A binder for the delta subunit of formate dehydrogenase from Neptunomonas faced a mixed chemical problem. The largely helical site placed aromatic rings among acidic and basic side chains, and covering such a surface means taking water away from charged groups as well as greasy ones.

The target sequence was: MSHSQLDQLIIMANQIADNNHLDTDAESVEFIATHIKKFWARSMKEELIAYAKEGGDKLNVLATQAVMVLSEQYTSRST

The starting antibody Fv was: VH: QVQLVQSGAEVKKPGASVKVSCKASGYTFAIRPTHWVRQAPGQGLEWMGYIYAYIGVTKYNEKFKGKATMTSDTSASTAYMELSSLRSDDTAVYYCARDGSSGIPNDYWGQGTTVTVSS VL: DIVMTQSPSTLSASVGDRVTITCKASQSVYDELAWYQQKPGKAPKLLISDATTLQSGVPSRFSGSGSGTEFTLTISSLQPDDFATYFCQQEDSDPYTFGQGTKLEIK

In silico complex, binder last:
């Protein structure tokens, strides 16, 4: 169950990246990160961030960059 | 440099409508949600909703459904908010604000638009 | 709606004081809490996002702490520029509600 859910999150993140190429990679990364931040449930965000921090091998390049940018908001927290 | 410039103050009678504009510059308008926040005289802040132009999503605080209509013109990098059937308790300053990097909330704000509704 | 309750509503302090403003949520908002400063006639300014993250250009005397339901904004040594109204806002669940504000006044 949990493994299958993670696979779906990876597919979804890669599809967002693949379907939303903007004029620059920086804009694409910003869009993907903002979309996940605003529309994904907390547990989904936490699970995908954890996966990316541990290697994230199945994430494509733009999705990886976006998830790592998003994760930086959480790693700067003191508690 | 990031800037949000709002349309000027409005004085309206009860029952009228008003459309406030918020012109963005210094960033790609469509890929960052633009929020609307109101502040009645001497009161706190109320989140009204946002528009996320790139994906065509508008999210409303339920309190303002039917009162506020948020639209945008991406080619002009401008968000709009129309208030209908104005009442005296719609008198407030209305702010637009954008999401920052990766959904950091409201990192830049417009200067505010004062709407005064009086008979 | 998640109710955000700030305390105190008004705080009198002197330059150099350490001040603490608290914000309590009616249910957990995890870390999804922002702090804003607003001066009369001006738009709010974002100070802190995600409970603890200091925004670029905000003086290091400002800090945020807390998670879940209780949050604190601290100014370690109050400066003249810091007399303003402070708001918290949760962005965990729409509507993204603000606290009622804390007015920080010169003593």
């Amino acid at each position: 169950m949990s493994h299958s859910q993670l696979d779906q999150l990876i597919i979804m993140a890669n599809q967002i990246a693949d379907n939303n190429h903007l004029d620059t990679d920086a804009e694409s990364v910003e869009f993907i990160a903002t979309h996940i931040k605003k529309f994904w449930a907390r547990s989904m965000k936490e699970e995908l961030i954890a996966y990316a921090k541990e290697g994230g091998d199945k994430l494509n390049v733009l999705a990886t960059q976006a998830v790592m940018v998003l994760s930086e908001q959480y790693t700067s927290r003191s508690t | 440099q990031v800037q949000l410039v709002q349309s000027g103050a409005e004085v309206k009678k009860p029952g009228a409508s008003v459309k406030v504009s918020c012109k963005a510059s210094g960033y790609t308008f469509a890929i960052r949600p633009t929020h609307w926040v109101r502040q009645a005289p001497g009161q706190g802040l109320e989140w009204m909703g946002y528009i996320y132009a790139y994906i065509g999503v508008t999210k409303y605080n339920e309190k303002f459904k039917g009162k506020a209509t948020m639209t945008s013109d991406t080619s002009a990098s401008t968000a709009y908010m129309e208030l209908s059937s104005l009442r005296s308790d719609d008198t407030a300053v209305y702010y637009c604000a954008r999401d920052g990097s990766s959904g950091i909330p409201n990192d830049y704000w417009g200067q505010g638009t004062t709407v005064t509704v009086s008979s | 709606d998640i109710v955000m309750t700030q305390s105190p509503s008004t705080l009198s302090a002197s330059v150099g004081d350490r001040v603490t403003i608290t914000c309590k949520a009616s249910q957990s908002v995890y870390d999804e809490l922002a702090w804003y400063q607003q001066k009369p006639g001006k738009a709010p300014k974002l100070l802190i996002s995600d409970a603890t993250t200091l925004q670029s250009g905000v003086p290091s005397r400002f800090s945020g702490s807390g998670s879940g339901t209780e949050f604190t904004l601290t100014i370690s040594s109050l400066q003249p520029d810091d007399f303003a109204t402070y708001f918290c806002q949760q962005e965990d669940s729409d509507p993204y509600t603000f606290g009622q504000g804390t007015k920080l006044e010169i003593k």

All structures and binding outcomes here were predictions drawn from a modelled interface, not measurements. Binder residues carry HC (heavy chain) or LC (light chain) and are numbered sequentially along each chain, while unprefixed residues belong to the target. Each candidate was made from, and compared with, the best design so far, called the baseline.

The first candidate was HC Y52N + LC D92Y. HC Tyr52, in CDR-H2, had rested against Phe31, Thr34 and Phe39, and LC Asp92, in CDR-L3, had formed a salt bridge with Arg42. The modelled interface deteriorated sharply, and no reliable binding arrangement emerged. Losing the aromatic packing, the charge pair or both could have been responsible.

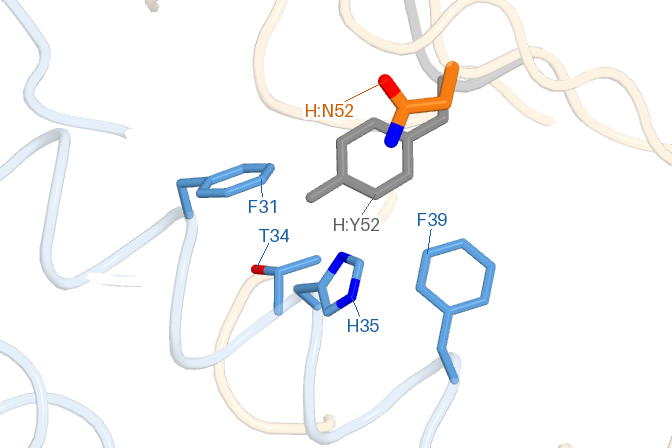
HC Y52N is laid onto the baseline pose near Phe31, Thr34, His35 and Phe39, with the old side chain gray, the new one orange and target residues blue. These views use one predicted model apiece and draw its polar contacts as dashes; the text follows the consensus of the predictions, so the two can differ.

HC I55E replaced a CDR-H2 isoleucine that lay against Phe31 and Phe39. The modelled interface improved, and this candidate became the baseline. HC Glu55 kept both ring contacts and added a hydrogen bond to His35, while HC Val57 came to touch Phe39. Glutamate probably suited this spot because its methylene groups could cover the rings while its carboxylate reached a polar partner.

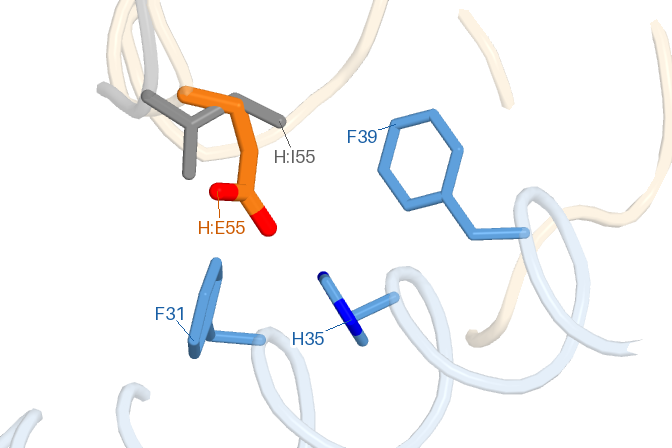
HC I55E is shown with Phe31, His35 and Phe39.

In CDR-H3, HC D99E lengthened an acid that was paired with Lys38. The modelled interface was essentially unchanged, so the baseline stood. The salt bridge survived, and HC Glu99, HC Pro33 and HC Tyr50 all gained packing against Lys38. The charge pair seemed to work at either length, with no evident benefit from the extra contact.

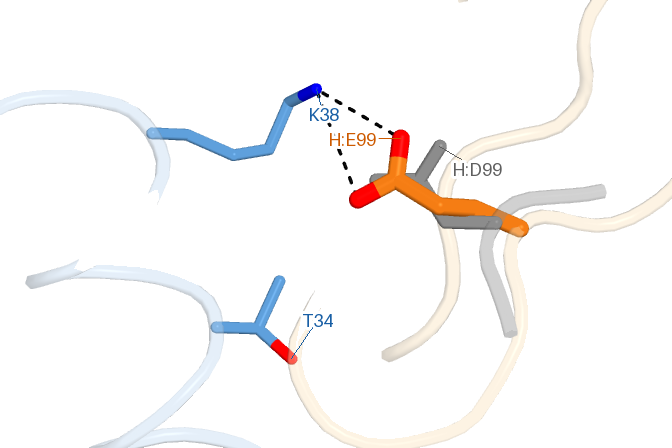
HC D99E appears beside Thr34 and Lys38.

HC S102T added a methyl group to a CDR-H3 serine whose backbone hydrogen-bonded to Glu30 and Gln73. The modelled interface deteriorated. HC Thr102 touched Ala33 and Val69 and bonded to Gln73 through both backbone and side chain, but the bond to Glu30 was gone. Accommodating a branched side chain may have shifted the backbone.

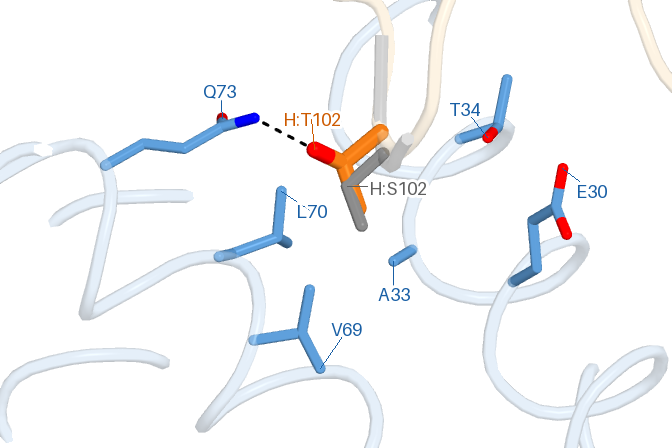
HC S102T is shown among Glu30, Ala33, Val69 and Gln73.

The next candidate combined HC I31L + HC G100H. HC Ile31, in CDR-H1, had contacted Leu22 and Glu27, whereas HC Gly100, in CDR-H3, only grazed Glu30. The modelled interface deteriorated greatly, and the binder could not be placed with confidence. Histidine might have crowded a loop that needed glycine, but its effect could not be separated from that of leucine.

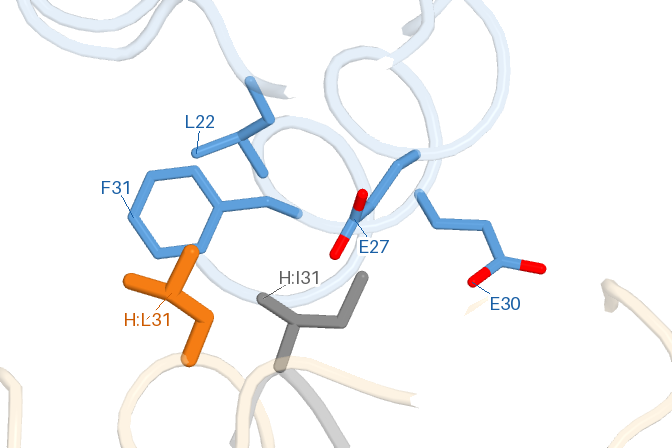
HC I31L is drawn with Leu22, Glu27, Glu30 and Phe31.

HC V57F put an aromatic ring in place of the CDR-H2 valine touching Phe39. A large deterioration of the modelled interface followed. HC Phe57 still met Phe39, and the backbone of HC Ser101 even gained a hydrogen bond to Gln73. The contacts did not explain the loss, although the ring may have been too bulky.

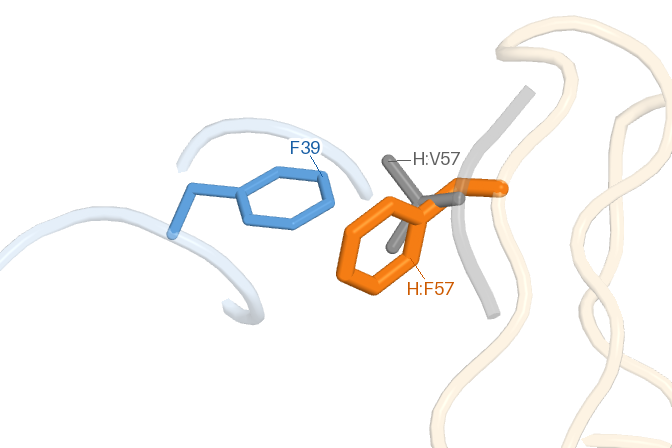
HC V57F appears next to Phe39.

HC S102A removed the hydroxyl from the serine that held Glu30 and Gln73 through its backbone. The modelled interface improved, and the mutation joined HC I55E in the baseline. Alanine kept both bonds and nestled against Ala33 and Leu70. Elsewhere, HC Thr28 gained packing with Glu27 and HC Ile104 with Gln73, while LC Thr52 parted from Arg77. A small nonpolar group plausibly suited these hydrophobic neighbours without disturbing the backbone.

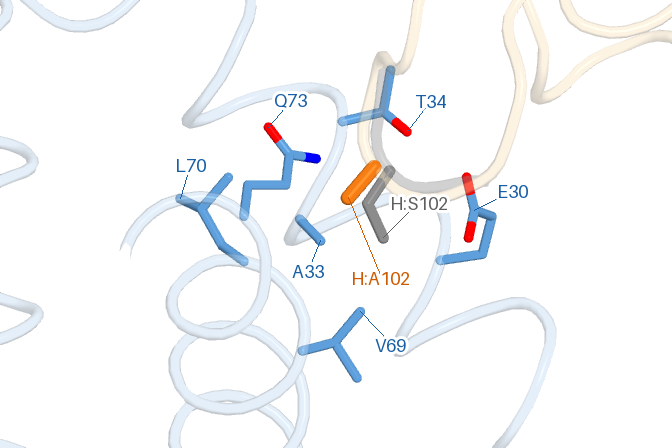
HC S102A is shown among Glu30, Ala33, Leu70 and Gln73.

HC A102Y then placed a large ring where alanine had touched Ala33 and Leu70. The modelled interface deteriorated. Tyrosine retained the backbone bonds and spread over Val29, Glu30, Ala33 and Val69, but HC Arg32 lost its packing with Glu30, HC Ser101 its hydrogen bond to Glu30, and HC Ile104 its packing with Gln73. The ring apparently made room at its neighbours' expense.

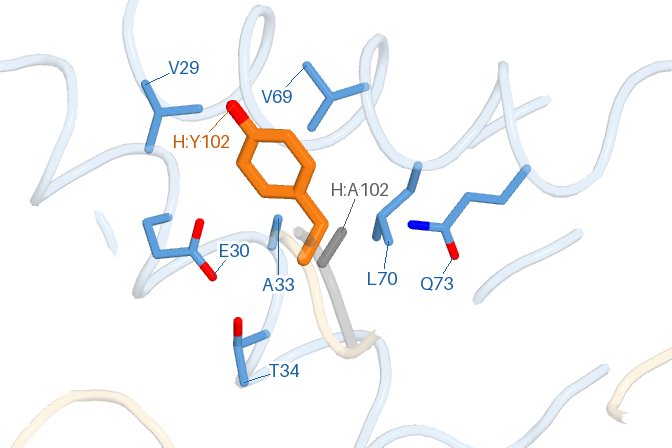
HC A102Y is drawn with Val29, Glu30, Ala33, Val69 and Gln73.

LC D31N + LC E32D altered adjacent acids in CDR-L1. LC Asp31 had formed salt bridges with Arg42 and Arg77, and LC Glu32 with Lys37 and Arg42. The modelled interface improved, and both mutations entered the baseline. LC Asn31 hydrogen-bonded to Arg42 and the backbone of Gln73, and LC Asp32 kept only the bridge to Arg42. Lys37 found a new partner in the backbone of HC Gly103, while HC Thr28 lost its packing with Glu27. Since burying charges is costly, well-placed neutral bonds may have outweighed the lost salt bridges, though neither mutation could be credited alone.

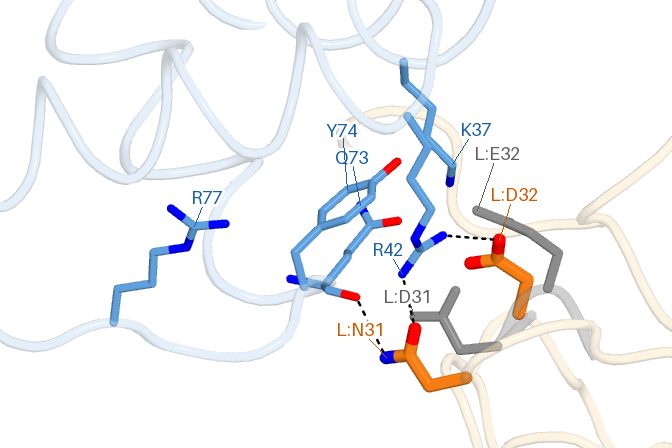
LC D31N + LC E32D is shown with Lys37, Arg42, Gln73 and Arg77.

HC A102S restored serine where alanine now made only its backbone bonds to Glu30 and Gln73. The modelled interface deteriorated. Serine made the same bonds, so the contacts offered no explanation, but the result agreed with the earlier comparison of these residues. The hydroxyl perhaps gave up water without finding a partner.

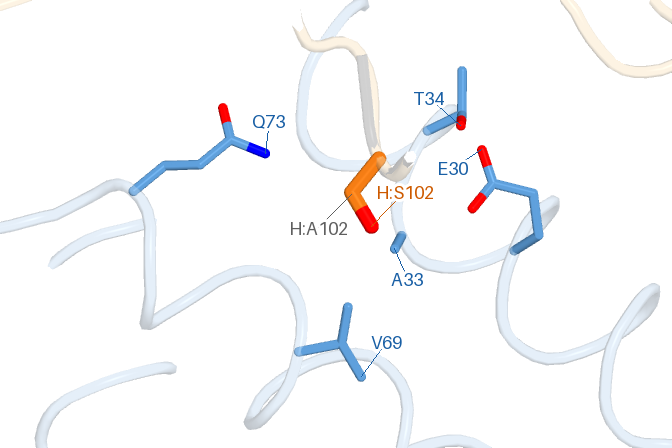
HC A102S appears near Glu30, Ala33 and Gln73.

HC Y52R exchanged the ring lying against Phe31, Thr34 and Phe39 for a flexible cation. The modelled interface deteriorated severely. Arginine touched Phe31 and bonded to its backbone but left the other two residues. Although HC Thr28 regained packing with Glu27, HC Tyr54 lost its bond to Asn20, and HC Glu55 lost both His35 and Phe39. The tyrosine therefore seemed to help position the surrounding loop.

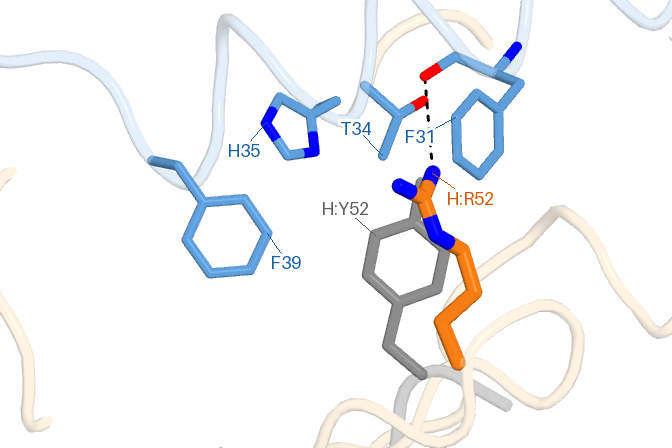
HC Y52R is drawn with Phe31, Thr34, His35 and Phe39.

HC A102W brought the largest side chain to the position whose backbone held Glu30 and Gln73. Here the modelled interface deteriorated steeply. Like tyrosine, tryptophan kept those bonds and covered Val29, Glu30, Ala33 and Val69, while the bond from HC Ser101 to Glu30 disappeared. Bulk again appeared to strain the loop's fit.

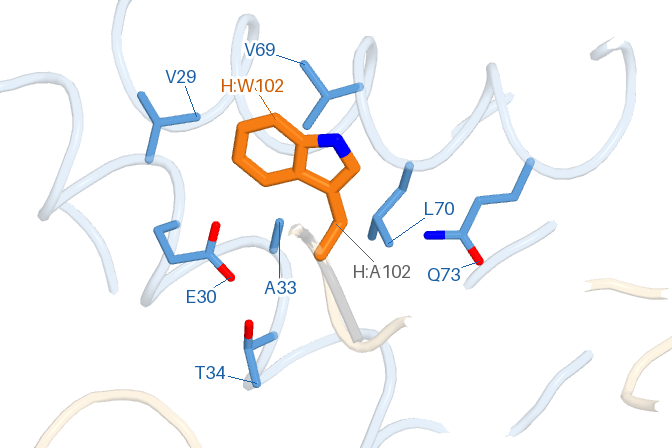
HC A102W is shown among Val29, Glu30, Ala33, Val69 and Gln73.

HC Y54R + LC D32E changed both chains. HC Tyr54, in CDR-H2, had hydrogen-bonded to Asn20 and lain against Asn20, Leu22 and Phe31, while LC Asp32 paired with Arg42. The modelled interface held about level, and the baseline was retained. Arginine preserved the Asn20 bond and Phe31 contact, and LC Glu32 reached Lys37 as well as Arg42, but neither HC Arg54 nor HC Ile31 touched Leu22. The mutations may each have been neutral, or may have offset one another.

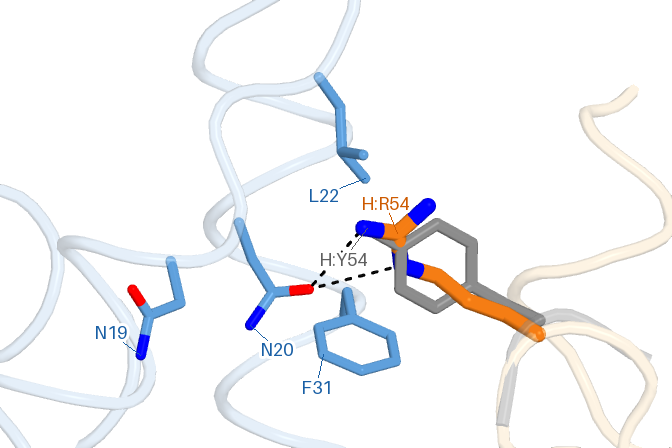
HC Y54R appears with Asn19, Asn20, Leu22 and Phe31.

HC I31F + HC A102L enlarged two nonpolar residues. HC Ile31 had touched Leu22, Glu27 and Glu30, and HC Ala102 had made backbone bonds to Glu30 and Gln73. The modelled interface deteriorated drastically, leaving no trustworthy arrangement to inspect. Crowding by leucine would have matched the other large replacements of HC Ala102, but phenylalanine could also have contributed.

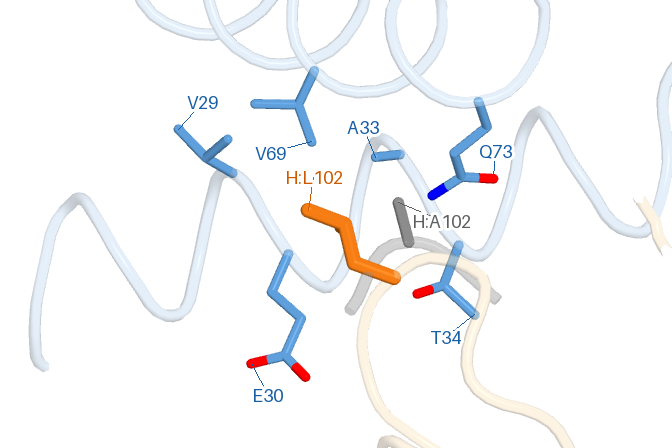
HC A102L is drawn near Val29, Glu30, Ala33, Val69 and Gln73.

HC I31L + HC Y52S reshaped the side chain against Leu22, Glu27 and Glu30 and removed the ring against Phe31, Thr34 and Phe39. The modelled interface deteriorated by a wide margin, and the binder's placement was uncertain. Loss of the ring was a plausible cause, although HC I31L was never tested alone.

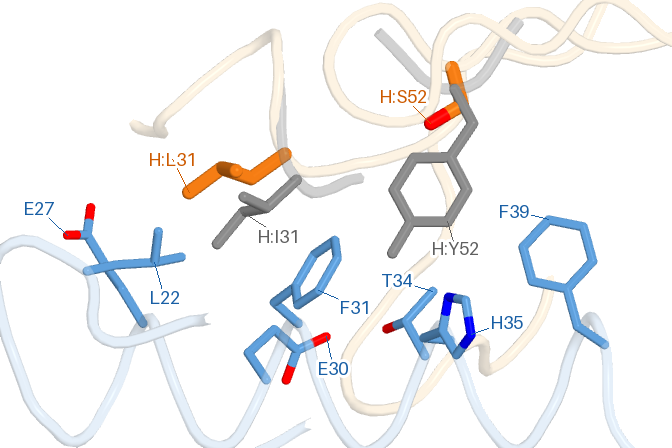
HC I31L + HC Y52S is shown with Leu22, Glu27, Phe31, Thr34 and Phe39.

HC Y52T, on its own, put a short branched residue in place of the tyrosine spanning Phe31, Thr34 and Phe39. The modelled interface deteriorated. Threonine made no lasting contact with the target, though HC Thr28 regained packing with Glu27. It was probably too short to reach the surface the ring had covered.

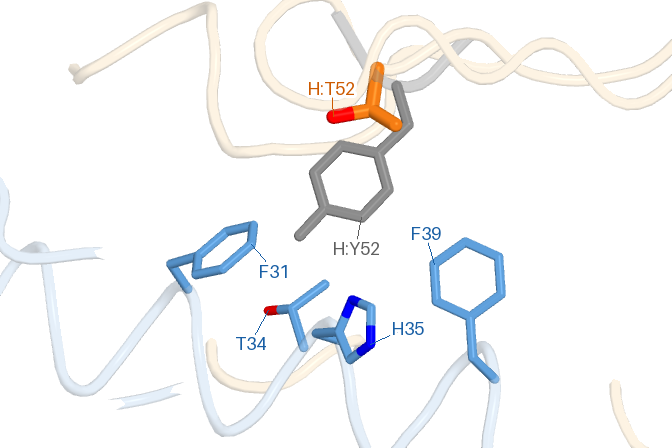
HC Y52T appears with Phe31, Thr34, His35 and Phe39.

HC I31Y + HC E55S replaced the isoleucine against Leu22, Glu27 and Glu30, along with the glutamate that touched Phe31 and Phe39 and bonded to His35. The modelled interface deteriorated heavily. HC Tyr31 kept Leu22 and Glu27 but lost Glu30, and HC Ser55 retained only Phe39. Serine's short reach was a likely cost, but the tyrosine may have shared the blame.

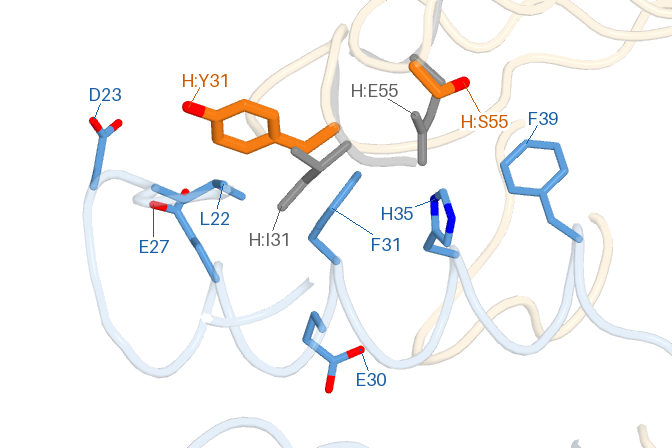
HC I31Y + HC E55S is drawn with Leu22, Glu27, Glu30, Phe31, His35 and Phe39.

HC R32K swapped one base for another in CDR-H1, where arginine by now only brushed Glu30. The modelled interface stayed much the same, and the mutation was not kept. Lysine formed a salt bridge with Glu30, whose attraction perhaps only repaid the cost of ordering and desolvating a flexible side chain.

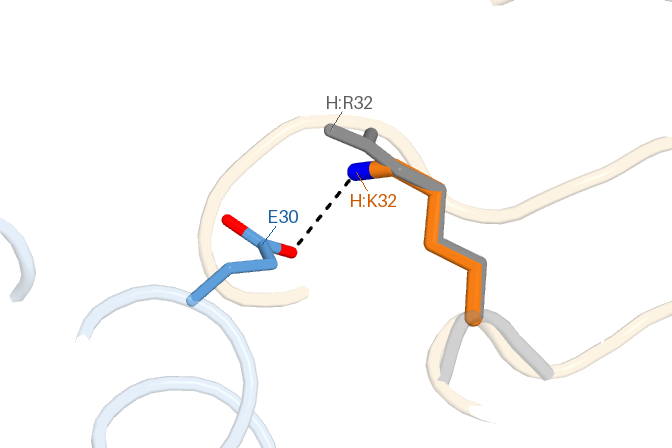
HC R32K is shown beside Glu30.

The best design overall carried HC I55E + HC S102A + LC D31N + LC E32D. Its modelled interface was greatly improved over the start and was predicted with confidence.

Its sequence was: VH: QVQLVQSGAEVKKPGASVKVSCKASGYTFAIRPTHWVRQAPGQGLEWMGYIYAYEGVTKYNEKFKGKATMTSDTSASTAYMELSSLRSDDTAVYYCARDGSAGIPNDYWGQGTTVTVSS VL: DIVMTQSPSTLSASVGDRVTITCKASQSVYNDLAWYQQKPGKAPKLLISDATTLQSGVPSRFSGSGSGTEFTLTISSLQPDDFATYFCQQEDSDPYTFGQGTKLEIK

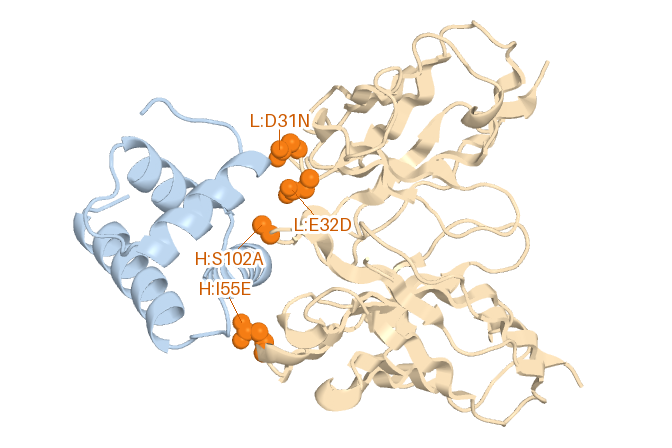
The final complex is shown with the target pale blue, the binder pale orange and the side chains that differ from the start as orange spheres.

Taken together, the predictions favored a CDR-H2 that covered Phe31 and Phe39 with aromatic HC Tyr52, compact HC Val57 and HC Glu55, which also reached His35. Beside them, HC Tyr54 bonded to Asn20 and HC Ile31 covered Leu22, Glu27 and Glu30, although these two were varied only in pairs. In CDR-H3, the preference was for small, nonpolar HC Ala102, with its backbone bonded to Glu30 and Gln73, while either acid at HC position 99 served for Lys38. Around Arg42, the favored arrangement was neutral LC Asn31 next to acidic LC Asp32.

The predictions argued against removing the ring of HC Tyr52, putting a ring in place of HC Val57, or adding bulk or a hydroxyl to HC Ala102. Extra packing and extra salt bridges were no guarantee of stronger predicted binding, which seemed to depend more on each side chain fitting its place without displacing its neighbours.